A nanobody against a LuxR family transcriptional regulator

The site on this LuxR family transcriptional regulator posed a mixed chemical problem. Isoleucine, leucine and aromatic side chains lay among an arginine, asparagines and glutamates, so a binder had to cover greasy surface without leaving polar groups buried and unpaired. All structures and binding outcomes here were computed, with no experimental measurements behind them.

Target sequence: MNRRKELQEQYKEIKIEAGIYEVRNLPEQKVWVTSTPNLRTINGSLFSLEMGSFIHRELQADWTRLGKDQFEVNILEVLKPLENPYERIKDKLQDKEEEWIERFRSEGMNLYLPLQKNTSV

Starting nanobody: QLQLQESGPGLVKPSETLSLTCTVSGGPVNDYRYINGWIRQPPGKGLEWIGHIFYFGAKLYEPSLENRVTISVDTSKNQFSLKLSSVTAADTAVYYCARETNEGVIEHRGQGTLVTVSS

Computed backbone of the complex, before any changes:
Amino acid sequence: MNRRKELQEQYKEIKIEAGIYEVRNLPEQKVWVTSTPNLRTINGSLFSLEMGSFIHRELQADWTRLGKDQFEVNILEVLKPLENPYERIKDKLQDKEEEWIERFRSEGMNLYLPLQKNTSV
Amino acid sequence: QLQLQESGPGLVKPSETLSLTCTVSGGPVNDYRYINGWIRQPPGKGLEWIGHIFYFGAKLYEPSLENRVTISVDTSKNQFSLKLSSVTAADTAVYYCARETNEGVIEHRGQGTLVTVSS
């Protein structure tokens, strides 16, 4: 047994990174700022955009019309892992997302509307 | 069947740049289902994550290595690469290129290549 199994177990201890990222429409200079508890899921979001199924309707329309080569995706901030089990990553992500949105607004950037986290009943 | 193969010099002098390439066969190097990365295992020690590169080109690196490491992709050659500058004996390790899922599971990995930093 077994070095291969030991390597797999050690690698599984690598933490998932949360963060803030942007999807930037280059021709129109318009930016979508959002957050995720797992930055690896950005790949899945890009796949949804390619398939025409992304939940952000306006961004999806522009992506479909302009094509993926007209967009840029960047990680804006990686959040440190939470050490306190009573802290909520969602709240920290929401605060950081709002901070980045306000920063871009103060710089005069054109922004896509944020995704609605709660829908009215 | 997807395969990953490391290549590069097995011996690097102190203060120089370690340079490795991972050749992907059986599938495209850019695949939204996966994240490409590099890990290493120094002799007698556990695994150390070096960094990874996303389908969309962004990169995340281990903070202690961040100022010395570059990961890049060459889609025309179906390869991704590691450069680690200013190496010391502490950088001696078996280096692996790997593909992992969005859940962090290594689904494909190279056989590993030993890089020794020595005069």

Numbering runs sequentially along each chain and follows no antibody scheme. Every mutation was in the binder, and residues belong to the binder unless marked as the target's. Each variant was made from, and compared with, the best design so far, called the template.

Due to Y55→R + E100→A + I106→V, the predicted interaction was severely undermined. In the template, Y55 in CDR2 made a backbone hydrogen bond to target N43. In CDR3, E100 formed a salt bridge with target R40 and hydrogen-bonded to target Y11, which I106 also touched. The variant could not be placed reliably. Losing the carboxylate was a plausible cause, though the three mutations were not separated.

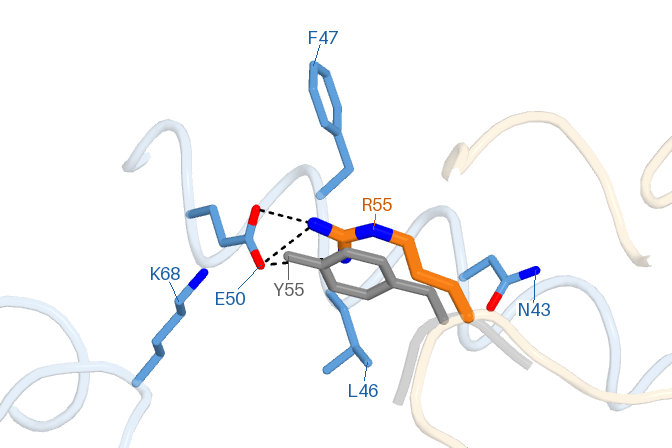
Y55→R near target N43, F47 and E50, with the old side chain gray, the new one orange and the target's residues blue. Only one of the repeated predictions is pictured each time, with dashes for its possible hydrogen bonds; only those that persist from model to model count as bonds in the text.

Once F54→L + Y55→V + F56→V was introduced, the nanobody became a weaker binder in the prediction. F54 had rested against target L39 and I75, and F56 against target I42, L46, V73 and I75. No dependable pose emerged. All three replacements were hydrophobic, which suggested that this stretch of CDR2 needed size or shape as well as greasiness.

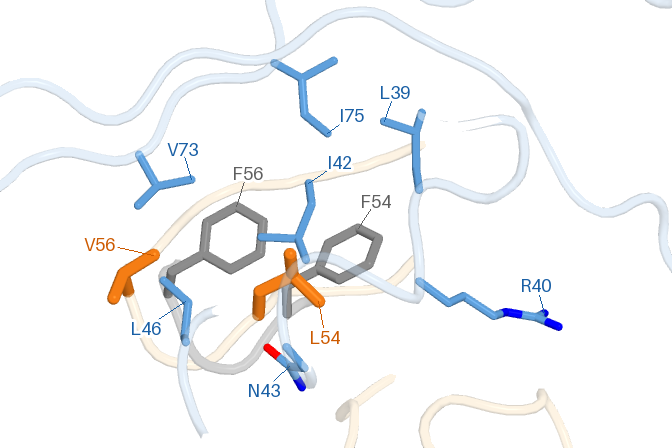
F54→L and F56→V among target L39, I42, L46, V73 and I75.

The G104→F variant was classed as reducing predicted affinity. This CDR3 glycine had only grazed target Y11 and R40, and with phenylalanine the binding geometry was uncertain. The ring may have been too large for the space or for the loop's conformation.

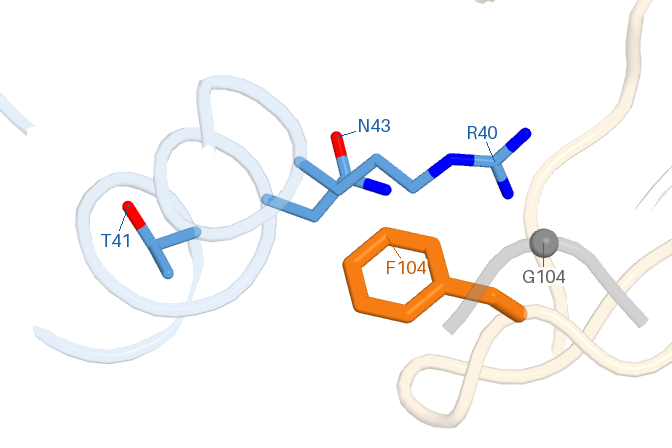
G104→F beside target R40, T41 and N43.

The model said Y32→V + F54→I + Y55→N greatly weakened the interface. Y32 in CDR1 had lain against target F47, F54 against target L39 and I75, and Y55 beside target N43. New contacts could not be assigned. Removing three rings probably cost buried surface, but no single mutation could be blamed.

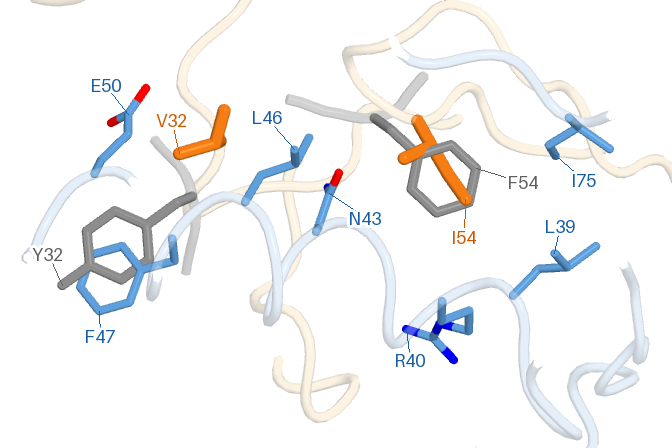
Y32→V and F54→I with target L39, F47 and I75.

Against the template, F54→N + L60→F was predicted to lose heavily on binding. Both original CDR2 residues had touched target I75, and the variant had no trustworthy pose. A polar amide would suit that hydrophobic surface poorly, and a rigid ring might not fit where leucine had.

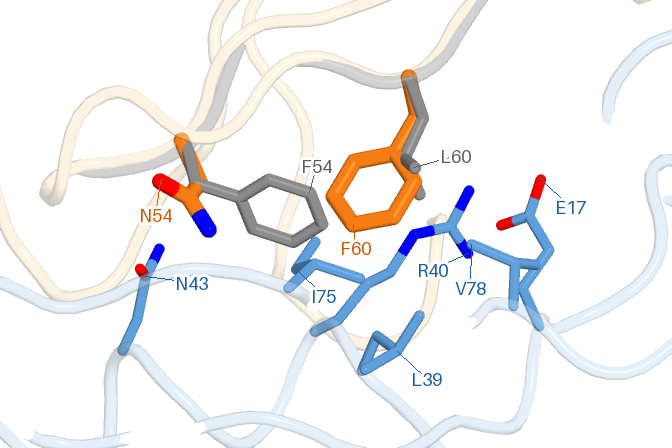
F54→N and L60→F, laid onto the template's pose, near target L39, I75 and V78.

With H52→E + G104→D installed, the nanobody was expected to be an inferior binder. H52 in CDR2 had made only glancing contact with target E17 and R40, and G104 with target Y11 and R40. The variant's placement was unresolved. Repulsion from target E17 or lost glycine flexibility might have contributed, but such faint contacts explained little.

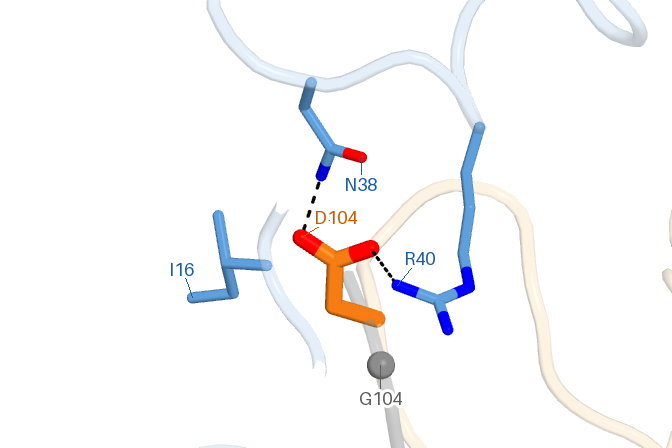
G104→D near target I16, N38 and R40.

Due to L60→N alone, the modelled interaction was badly undermined. Leucine had leaned on target I75, whereas asparagine left no credible pose. The two side chains are similar in size, so the result pointed to a need for nonpolar surface at this position.

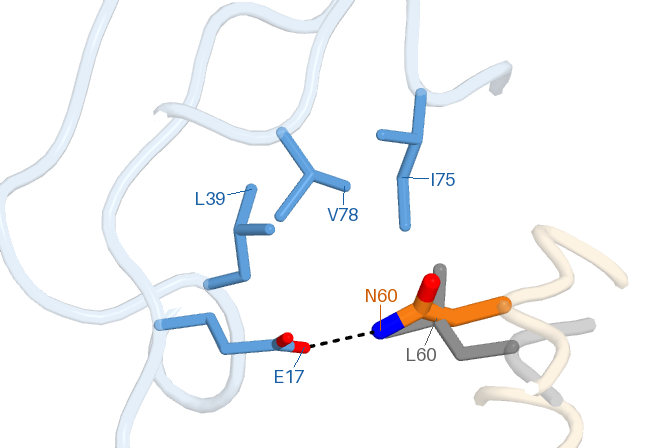
L60→N with target E17, L39, I75 and V78.

Once P28→A + I35→T + E103→S was introduced, the nanobody became a tighter predicted binder, and this variant became the template. In CDR1, I35 had pressed against target R40, while T35 hydrogen-bonded to target N43. Position 28, also in CDR1, had no consistent contact before or after, and position 103 in CDR3 only brushed target I16. Threonine keeps isoleucine's branched shape and adds a hydroxyl suited to an amide partner, making it an attractive explanation, though it was never tested alone.

The pose also moved. Y55 gained packing against target N43, L60 against target E17, and E100 against target I14. In the framework, I39 left target Y11, and L47 lost both its contact with target L7 and its backbone hydrogen bond to target Q10.

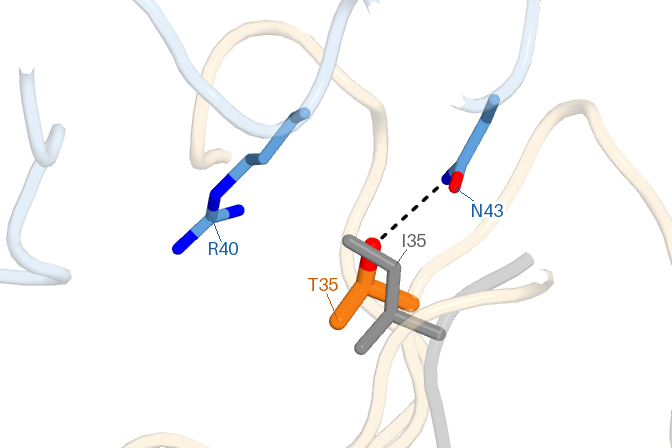
I35→T beside target R40 and N43.

According to the model, F56→L sharply weakened the interface. Phenylalanine had reached target I42, L46, V73 and I75. Leucine kept only target L46 of these and met target W63. The binder shifted, bringing F54 to target I42 and regaining some framework contacts, but T35 lost its bond to target N43, A58 left target I75, and E100 no longer lay against target R40. Leucine apparently could not fill the hydrophobic patch as the ring had.

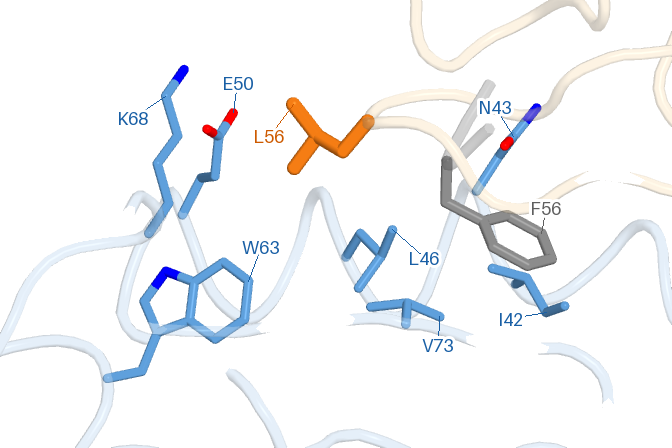
F56→L among target I42, L46, W63 and V73.

Against the template, E100→F + N102→Y + I106→D lost on predicted binding by a wide margin. E100 had held the salt bridge to target R40. N102 had lain along the same arginine, with hydrogen bonds to target N38 and N43, and I106 had covered target I14. No reliable arrangement was found. Two bulky rings at a polar site and a charge beside an isoleucine were each possible causes.

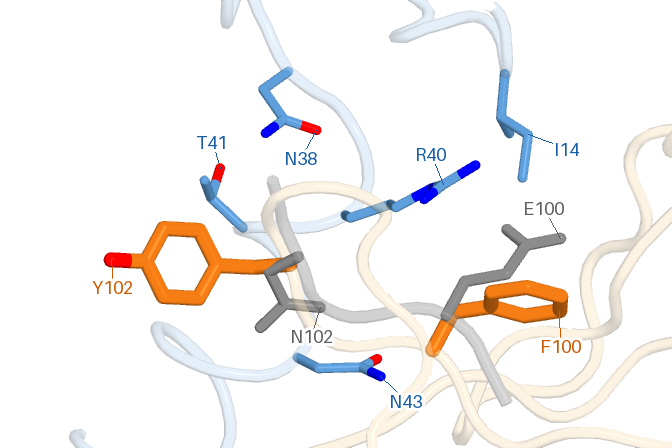
E100→F and N102→Y with target I14, N38, R40 and N43.

With L60→K + S103→G + G104→E installed, the nanobody was computed to be a far inferior binder. L60 had contacted target E17, I75 and V78, while positions 103 and 104 sat at the fringe near target I16. The new contacts were indeterminate. The loss fitted a need for a nonpolar residue at position 60, although the CDR3 mutations might also have mattered.

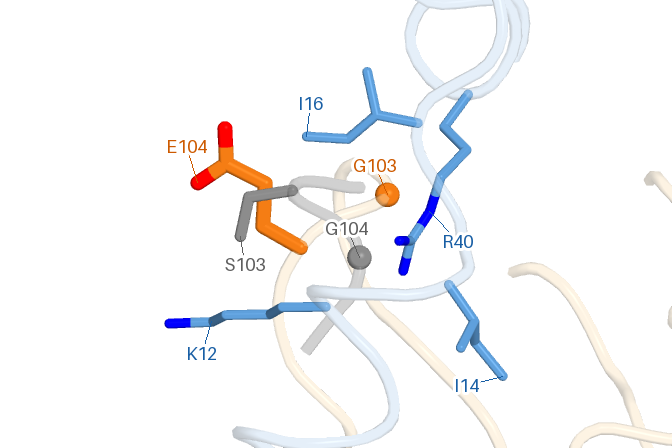
S103→G and G104→E near target K12, I14, I16 and R40.

Due to Y55→H + E100→W, the predicted interaction was strongly undermined. In this template, Y55 hydrogen-bonded to target E50 as well as engaging target N43, and E100 paired with target R40. The variant did not settle into a convincing pose. Histidine lacks tyrosine's reach and tryptophan cannot form a salt bridge, so either could have broken a useful polar contact.

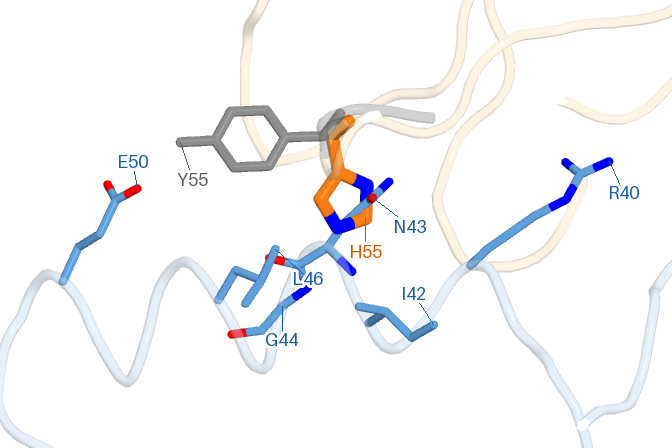
Y55→H, laid onto the template's pose, beside target N43, L46 and E50.

Once F56→W was introduced, predicted binding was about as tight as before, and the template was kept. Tryptophan retained the contacts with target I42, L46, V73 and I75 and added target N43, while A58 lost touch with target I75. The patch seemed to accept a larger aromatic ring without clear benefit.

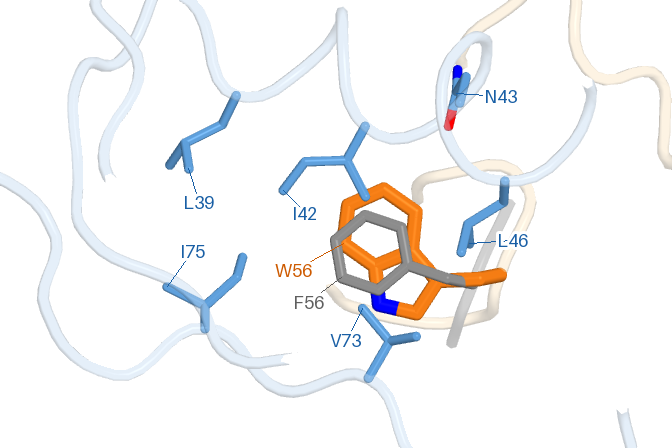
F56→W among target I42, N43, L46, V73 and I75.

The G104→A variant was classed as roughly neutral for predicted affinity and was not carried forward. Glycine had skimmed target I14, I16 and R40. Alanine settled against target I14 as E100 lost contact with it, so one contact may simply have replaced another. A methyl group was tolerated here, whereas phenylalanine had not been in the starting design.

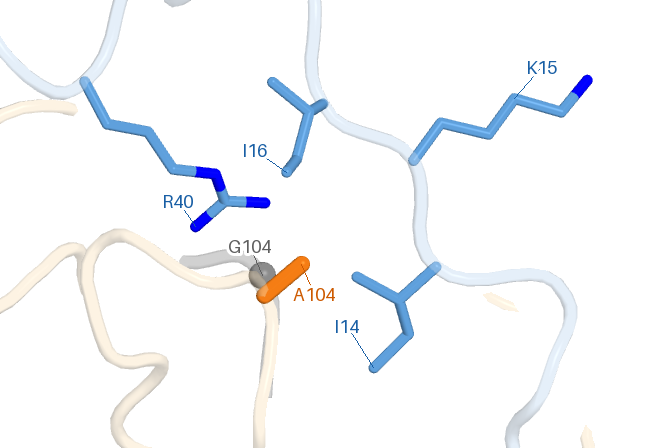
G104→A near target I14, I16 and R40.

The model said N102→D strengthened the interface, and this variant became the template. Aspartate kept the backbone hydrogen bond to target N38 and the packing against target R40, but gave up the hydrogen bond to target N43. Framework L47 gained contact with target Q10. A negative charge beside the arginine, with almost no change in shape, plausibly improved the electrostatics, although no new salt bridge appeared.

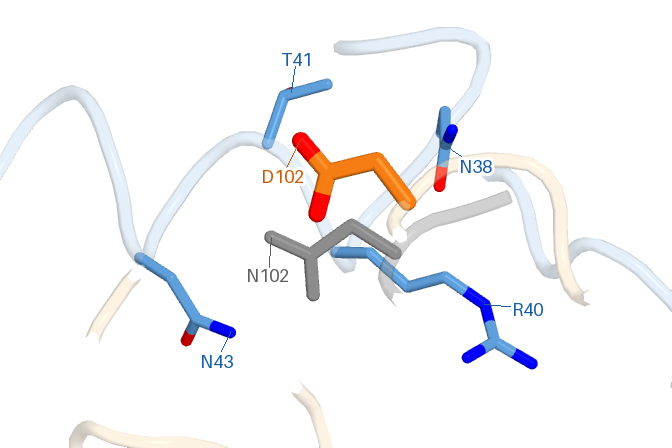
N102→D with target N38, R40, T41 and N43.

Against the new template, D102→P was expected to lose badly on binding. The backbone hydrogen bond to target N38 survived, but position 102 no longer lay against target R40, which H52 now touched. T35 also lost its bond to target N43. Proline removed the charge and restricted the backbone, and either effect might have disturbed this polar cluster.

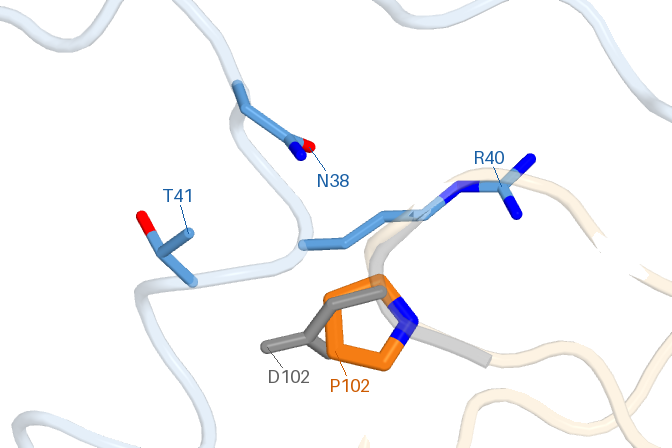
D102→P beside target N38, R40 and T41.

With F56→T installed, the nanobody was predicted to be a much poorer binder. The ring had spanned target I42, L46, V73 and I75, and without it the binder could not be positioned with confidence. Threonine was probably too short and too polar for a patch where even leucine had fallen short.

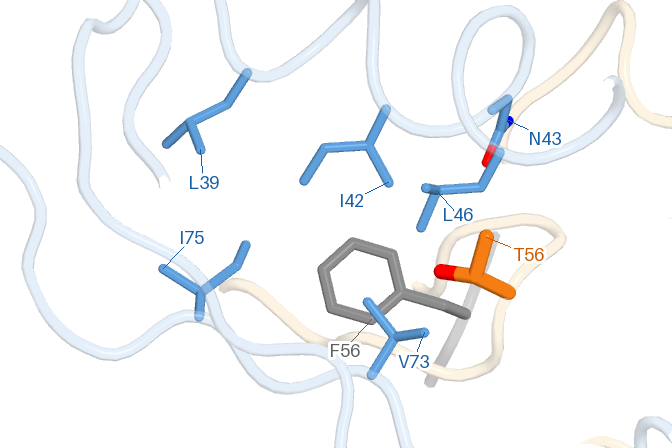
F56→T among target I42, L46, V73 and I75.

Due to F56→W + S103→E, the modelled interaction was reinforced, and both mutations were kept. W56 covered target I42, L46, V73 and I75 as phenylalanine had, and A58 again left target I75. E103, a return to the starting residue, only grazed target I16, where serine had brushed target I14 and I16. These contacts did not explain the gain. Tryptophan alone had tied on a template lacking D102, so the benefit could have come from the glutamate or from the combination.

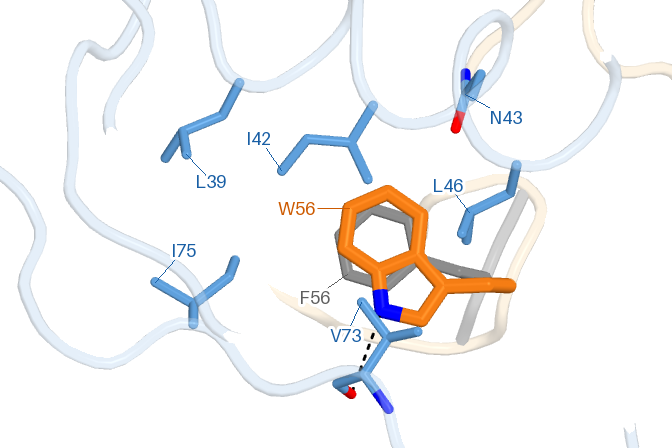
F56→W with target L39, I42, L46, V73 and I75.

That variant was the best overall. It differed from the start by P28→A + I35→T + F56→W + N102→D, had a confidently modelled interface, and was predicted to bind far better than the starting nanobody.

Final sequence: QLQLQESGPGLVKPSETLSLTCTVSGGAVNDYRYTNGWIRQPPGKGLEWIGHIFYWGAKLYEPSLENRVTISVDTSKNQFSLKLSSVTAADTAVYYCARETDEGVIEHRGQGTLVTVSS

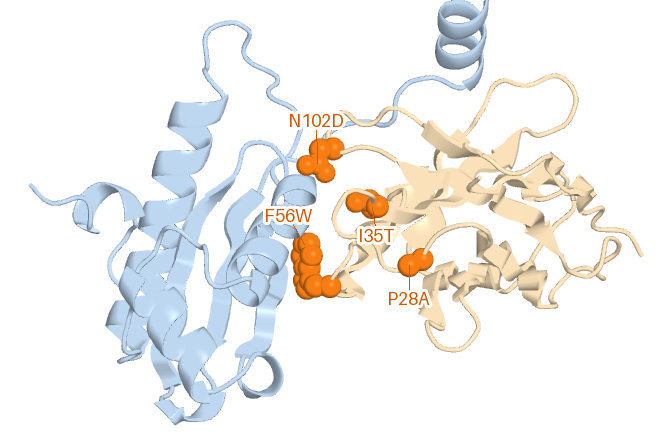
The whole final complex, with the target pale blue, the binder pale orange and the side chains that differ from the start as orange spheres.

The predictions favored a binder that met the target's hydrophobic patch with CDR2. Position 56 needed a large aromatic side chain, phenylalanine or tryptophan, against target I42, L46, V73 and I75. Position 60 favored leucine against target I75 and V78. The best design also kept F54 on target L39 and I75, Y55 bonded to target N43 and E50, and Y32 on target F47, although these three were only ever mutated in groups.

At the polar part of the site, the predictions favored acidic residues around target R40, with E100 forming the salt bridge and D102 lying alongside. A hydrogen bond from T35 to target N43 accompanied the improved designs. W49 and I106 covered target I14, next to a position 104 that accepted glycine or alanine. The changes to avoid were smaller nonaromatic residues at 56, a polar residue at 60, proline at 102, a bulky ring at 104 and, on the evidence of combined mutations only, loss of the acid at 100 or of the aromatic residues at 54 and 55.